Student: The target is the 14.7 kDa ribonuclease H-like protein from Archaea: MLNVHIDGASRGNPGLSAIGIIIMKDDKVIKEHGEFIGVKTNNQAEYEALRRALEICSDLDREVNILSDSELLINQRNLKYRIRSQELKILSRQIAALEKNYDKITYKHVPRSKNRRADYLANKALDEYQRSNQFEYIDPN

The starting nanobody, numbered sequentially, is: QVQLVESGGGLVQAGGSLRLSCAASGFTYRPLIAYWYRQAPGKEREWVAAIEWGLGLTEYADSVKGRFTISRDNAKNTVYLQMNSLKPEDTAVYYCYVISRGDYWGQGTQVTVSA

Here is the predicted structure of the unmutated complex.
């Protein structure tokens, strides 16, 4: 059984966005993933983190616990909240298809303080994107 | 020293098209992301479209999806908004907003769509 921490980060809503994923087994980190994902809303970034985590974990284990600091994501996956956004409905359908690859999935909310490693990976991916895509000009004056 | 200058606004009939331009100059650092916003009289400014500068990845407000296209030209430091199938509800002042190491707003260009 895997314990998977996910985070989506967005600098603006919408804004430059990235995801962070920490995959743990027996309290040991077995995989880390950070990825720039373009321009997304905060909620889209959280859903993209889940989608990517389920893609990665499908080759690792059939039983997974998903941990996120997004109350909206967790409550929507646990059927406590309705999904009204068309963009999130599309992502939710993709996630539902991926869930079929698993024997067991749980969705648990965690406080932000317990999700720091995933948050770090998301922000690192954003920082790397900014460093690679921002150049100092020499003003020709 | 940093300037954003919008152009291409005007009066057009419903169903018509316009192309807005936002010419950027005086930046010390290349842009990271550019946006178009709009503000109708008596309403709050609202987001319309966004483009990530490096890869050209885009997002749109639901009200303009399929009708508007944001793009940029790296060589000219210019952001564009192609507006097709215009409606009277699109009437507004359109603003360019660019984030680099700072954030910068243009002065706006008027778009008026007549019935």
């Amino acid at each position: 059984m895997l314990n998977v921490h996910i985070d989506g980060a967005s600098r603006g809503n919408p804004g430059l966005s990235a995801i962070g994923i920490i995959i743990m087994k027996d309290d040991k980190v077995i995989k880390e993933h950070g990825e720039f994902i373009g321009v997304k809303t905060n909620n889209q970034a959280e859903y993209e983190a889940l989608r990517r985590a389920l893609e990665i974990c499908s080759d690792l284990d059939r039983e997974v616990n998903i941990l996120s600091d997004s109350e909206l994501l967790i409550n929507q996956r646990n059927l406590k909240y309705r999904i009204r956004s068309q963009e999130l409905k599309i992502l939710s359908r993709q996630i539902a298809a991926l869930e079929k690859n698993y024997d067991k999935i749980t969705y648990k909310h965690v406080p932000r303080s317990k999700n720091r490693r995933a948050d770090y990976l998301a922000n690192k991916a954003l920082d790397e994107y900014q460093r690679s895509n921002q150049f100092e000009y020499i003003d020709p004056n | 020293q940093v300037q954003l200058v919008e152009s291409g606004g005007g009066l057009v009939q419903a169903g018509g098209s316009l192309r807005l331009s936002c010419a950027a100059s005086g930046f010390t650092y290349r842009p990271l992301i550019a946006y178009w916003y709009r503000q109708a009289p008596g309403k709050e400014r609202e987001w319309v479209a966004a483009i990530e500068w490096g890869l050209g990845l885009t997002e749109y407000a639901d009200s303009v999806k399929g009708r508007f296209t944001i793009s940029r030209d790296n060589a000219k430091n210019t952001v564009y908004l192609q507006m097709n199938s215009l409606k009277p509800e699109d009437t507004a002042v359109y603003y360019c907003y660019v984030i680099s190491r700072g954030d910068y707003w243009g002065q706006g260009t008027q778009v008026t769509v007549s019935a």

Tutor: All structures and effects on binding here are computed, reflecting how a structure prediction model judges the interface rather than any measurement.

Student: What do the nanobody replacements Y35->L in CDR1 and R101->L in CDR3 do?

Tutor: This design is expected to be a much weaker binder. Y35 hydrogen-bonds to the backbone of target P14, which leucine's side chain cannot do, and R101 grazes target Q134. The new complex cannot be placed reliably, so the cause is unclear. The starting nanobody remains the parent sequence.

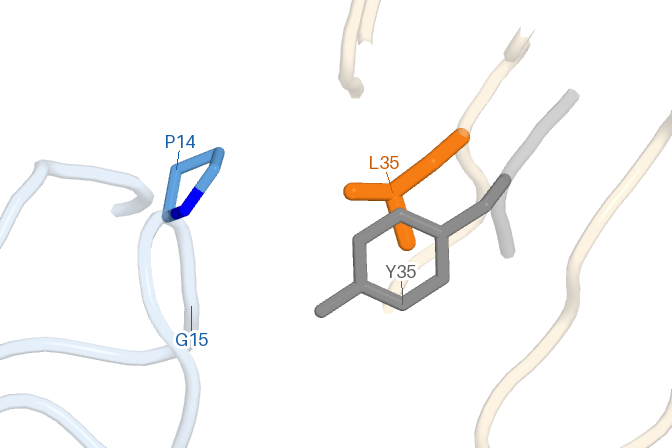
Y35->L beside target P14 and G15, with the old side chain gray, the new one orange and target residues blue. Each close-up shows one of several predicted models, with close polar atoms joined by dashes; some don't hold up in repeat predictions, and the text doesn't count them.

Student: What about G54->A in CDR2?

Tutor: It is favored by the calculation and becomes the parent sequence. Both residues only brush target Y129 and N133, and binder R30 loses its packing against target F135, so contacts don't explain the gain. Alanine may steady the loop.

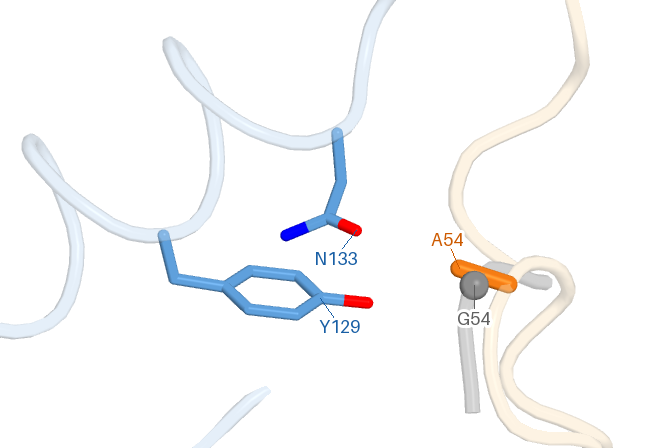
G54->A near target Y129 and N133.

Student: And T28->K in CDR1 with E59->S in CDR2?

Tutor: The pair is expected to help, and both carry forward. Position 28 keeps its backbone hydrogen bond with target Y137. Serine still rests against target V39 but removes a negative charge near target E87. Relief of that repulsion is plausible, though neither replacement is tested alone.

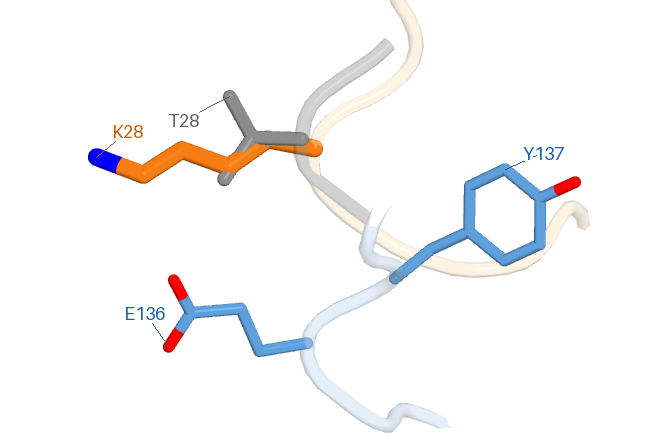
T28->K beside target E136 and Y137.

Student: How do Y35->I and R101->K fare?

Tutor: They outperform the parent sequence in silico and are kept. Isoleucine gives up the hydrogen bond to target P14, so that bond is dispensable, while lysine lies more closely against target Q134. Binder W47, A50 and L57 gain contacts with target T41, V39 and G38 respectively, although binder I33 loses target L16. The interface may be settling differently, with the credit undivided.

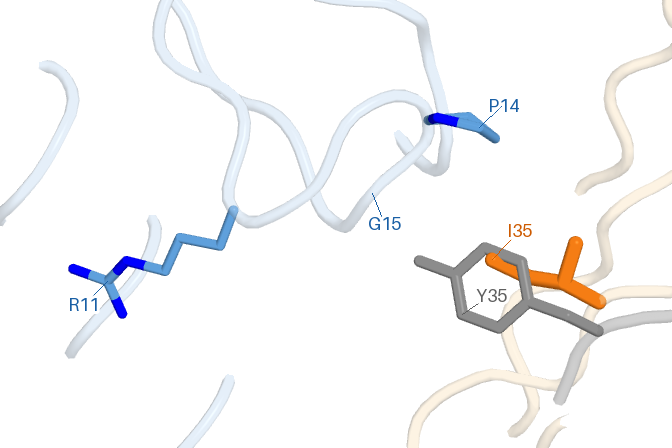
Y35->I near target R11, P14 and G15.

Student: What happens with L32->A in CDR1 and E52->Q in CDR2?

Tutor: The calculation strongly disfavors them, and the parent sequence stays. L32 nestles among target L16, Q130, N133 and Q134. E52 lies against target L16, F36 and Y129, hydrogen-bonding to that tyrosine. Alanine removes bulk and glutamine removes charge; either could explain why no dependable binding arrangement emerges.

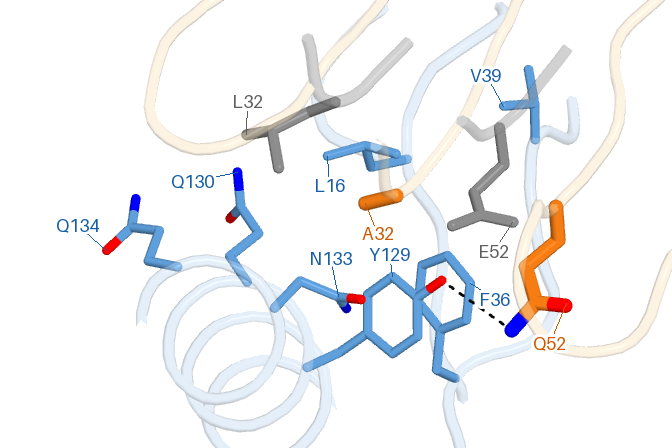
E52->Q and L32->A among target L16, F36, Y129, Q130, N133 and Q134.

Student: What does T58->I in CDR2 do?

Tutor: It is expected to hurt, so it is dropped. Threonine skims target V39, whereas isoleucine makes no consistent contact. Other binder residues gain some, including a hydrogen bond from S59 to the backbone of target V39, so the contacts leave the decline unexplained.

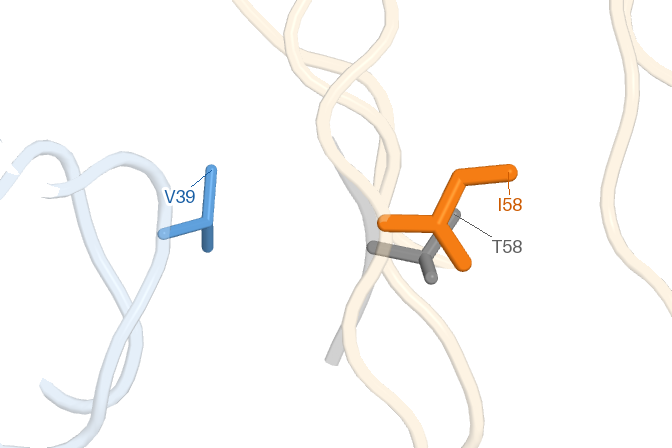
T58->I near target V39.

Student: And I33->T in CDR1 with E52->S?

Tutor: This design underperforms badly in silico and is set aside, its placement on the target uncertain. I33 covers target G15 and V39, and threonine is smaller and more polar. Serine is probably too short to reproduce E52's bond to target Y129. Either loss could matter.

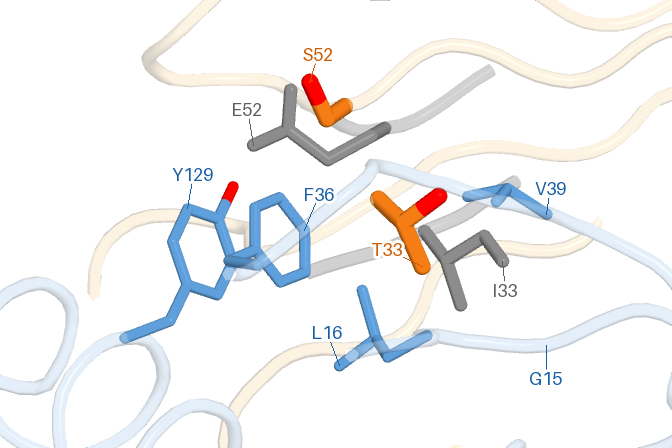
E52->S and I33->T by target G15, L16, F36, V39 and Y129.

Student: How about E52->P with K101->R?

Tutor: It is expected to be a far weaker binder, with no trustworthy docking, and neither is kept. Arginine was tolerated at 101 earlier, facing target Q134, so suspicion falls on proline, which cannot hydrogen-bond to target Y129 and may distort CDR2.

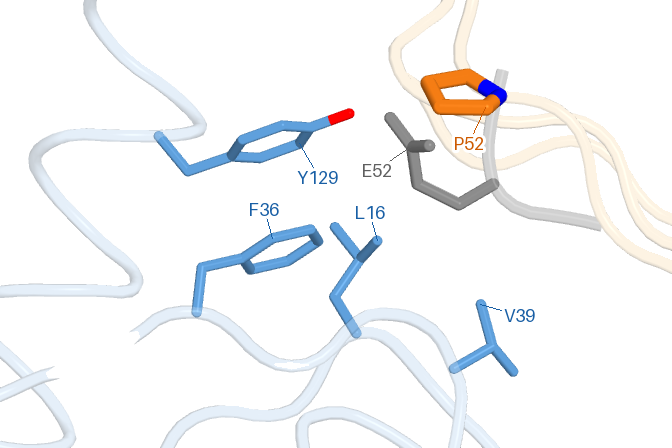
E52->P beside target L16, F36, V39 and Y129.

Student: What comes of A54->K?

Tutor: The calculation disfavors it, so alanine stays. By now A54 sits against target Y129, and lysine reaches target N133 as well. The added contact brings no benefit, perhaps because a long, charged side chain is costly to confine against this helix.

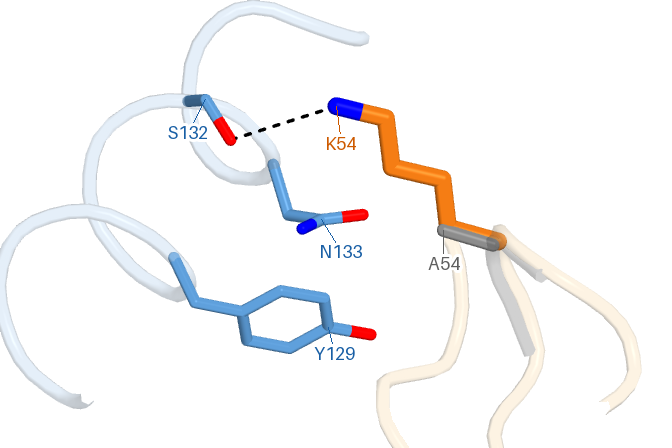
A54->K near target Y129, S132 and N133.

Student: And L32->Y with S59->W?

Tutor: Together they are expected to hurt greatly, and both are discarded. Each adds bulk at an existing contact, position 32 between target L16 and the helix around Q130, and position 59 against target V39. Crowding is possible, but the modelled complex is too uncertain to show it.

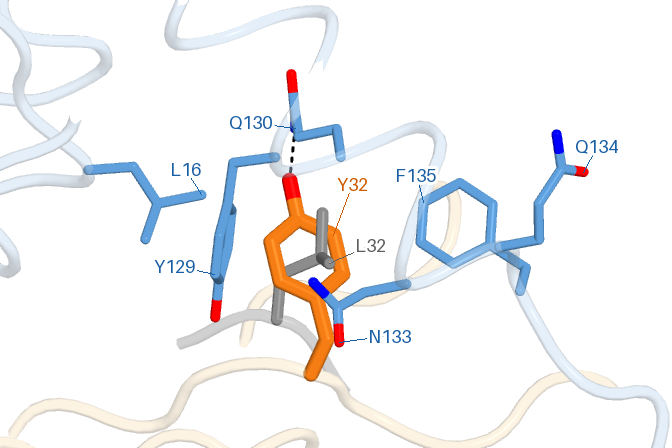
L32->Y amid target L16, Q130, N133 and Q134.

Student: What about K28->D with I51->T in CDR2?

Tutor: This design underperforms in silico, leaving the parent sequence in place. The backbone bond to target Y137 survives, and position 51 stays at the fringe of target V39. Binder E52 gains contact with V39 but no longer leans on target Y129. That shift, or aspartate's charge near target E136, might be responsible.

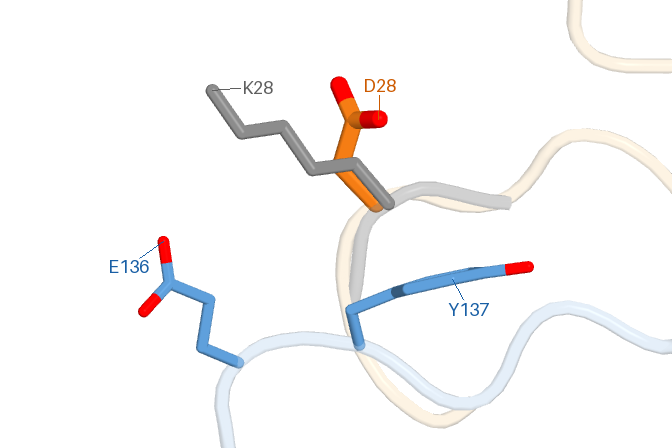
K28->D beside target E136 and Y137.

Student: How does E52->P do with S59->E?

Tutor: It is heavily disfavored by the calculation and is not retained. No reliable complex forms in the prediction. Glutamate at 59 may restore repulsion with target E87, but the starting nanobody tolerated it, so proline's removal of the bond to target Y129 is again the likelier problem.

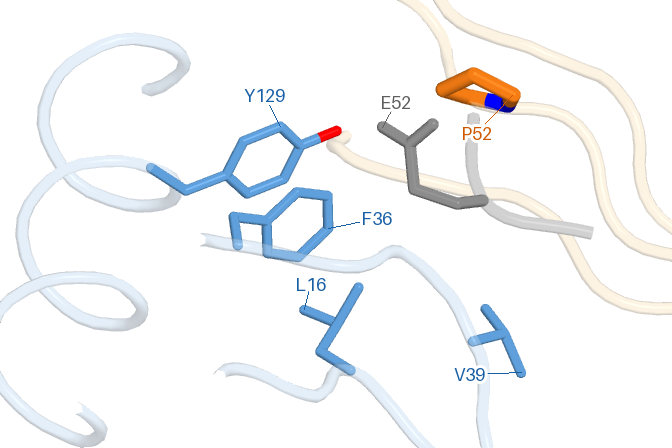
E52->P facing target L16, F36, V39 and Y129.

Student: And Y29->G in CDR1?

Tutor: A weaker binder is expected, so tyrosine stays. Its ring lies along target F135 and E136, where glycine holds no lasting contact, and binder L32 also loses target N133. The ring probably supports CDR1 against this target loop.

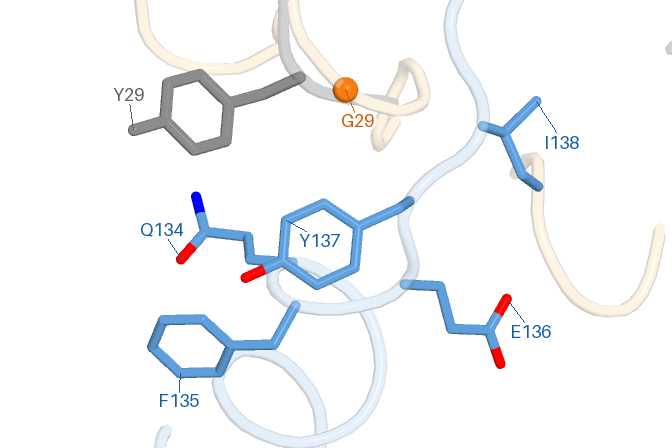
Y29->G along target Q134, F135, E136 and Y137.

Student: What do I35->Y and E52->A do?

Tutor: They are expected to hurt and are not adopted. Tyrosine regains its bond to the backbone of target P14, but alanine loses the bond to target Y129 and has only glancing contacts. Binder R30 and L32 also let go of target N133. The nanobody still docks, so E52 looks useful rather than indispensable, though the two effects cannot be separated.

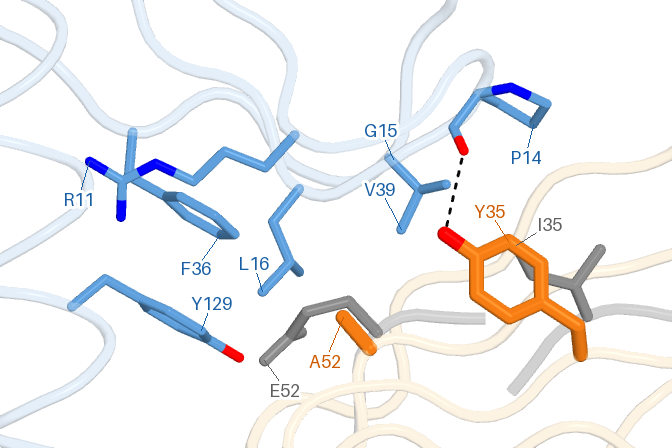
E52->A and I35->Y near target P14, L16, V39 and Y129.

Student: What about L32->F?

Tutor: It performs about the same in silico, and leucine stays. Phenylalanine meets the same target residues, L16, Q130, N133 and Q134. The site evidently has room for a ring, so bulk at 32 alone is a poor explanation for the earlier design carrying tyrosine there.

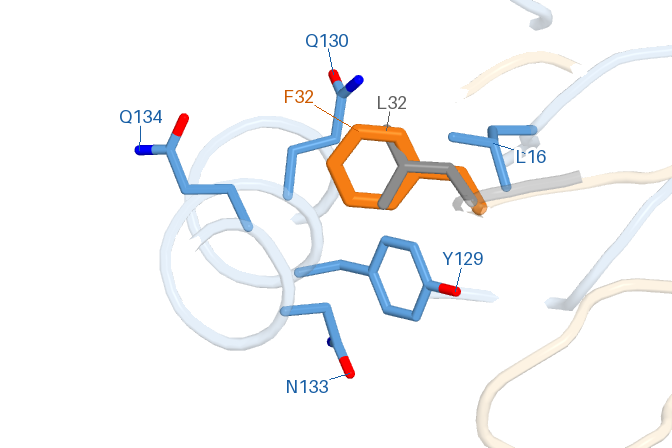
L32->F among target L16, Q130, N133 and Q134.

Student: And F27->M with I33->L, both in CDR1?

Tutor: This design is expected to be a stronger binder, and both are kept. Leucine holds target G15 and V39 and adds L16, while methionine lightly touches target Y137 and I138. Binder R30 loses a hydrogen bond to target N133. Leucine may fit the nonpolar patch better, but its contribution is not isolated.

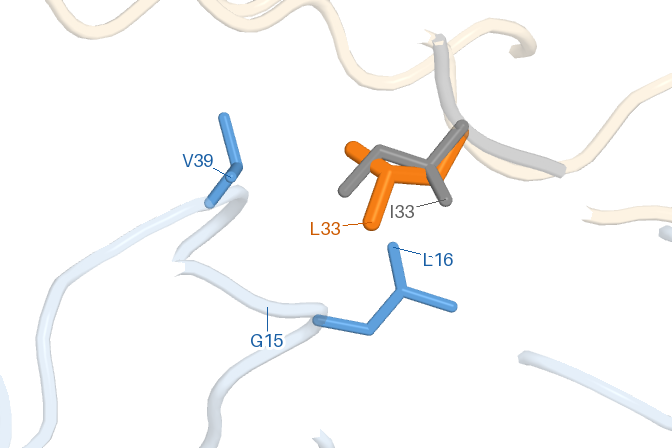
I33->L against target G15, L16 and V39.

Student: Which design is best overall?

Tutor: That last one, strongly favored over the start and with a confidently predicted interface. It carries F27->M, T28->K, I33->L, Y35->I, G54->A, E59->S and R101->K: QVQLVESGGGLVQAGGSLRLSCAASGMKYRPLLAIWYRQAPGKEREWVAAIEWALGLTSYADSVKGRFTISRDNAKNTVYLQMNSLKPEDTAVYYCYVISKGDYWGQGTQVTVSA

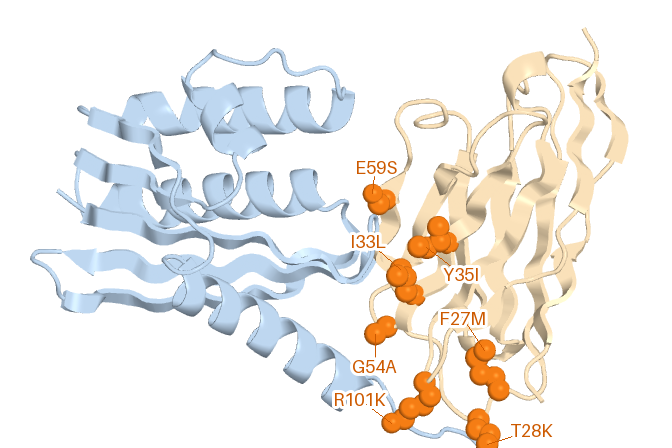
The whole final complex, with the target pale blue, the binder pale orange and side chains that differ from the start as orange spheres.

Student: What does this target want from a binder?

Tutor: The predictions favor nonpolar cover over target G15, L16 and V39, supplied by leucine at binder 33 and leucine or phenylalanine at 32, which also reaches the helix carrying target Y129 to N133. They favor glutamate at 52, bonded to target Y129, and alanine over glycine or lysine at 54.

Along target Q134 to Y137, binder 28 and 30 make backbone hydrogen bonds, and tyrosine at 29 is preferred to glycine. Lysines at 28 and 101, isoleucine at 35 and serine at 59 all belong to favored pairs. Framework W47 covers target P14 and T41, and framework K65 forms a salt bridge with target E87, though neither is varied.

The calculations argue against stripping away the ring at 29, isoleucine at 58 and replacing E52, especially with proline. Less certainly, they discourage small side chains at 32 or 33, acids at 28 or 59, and tryptophan at 59. Like the evidence on E52, those warnings come from paired replacements.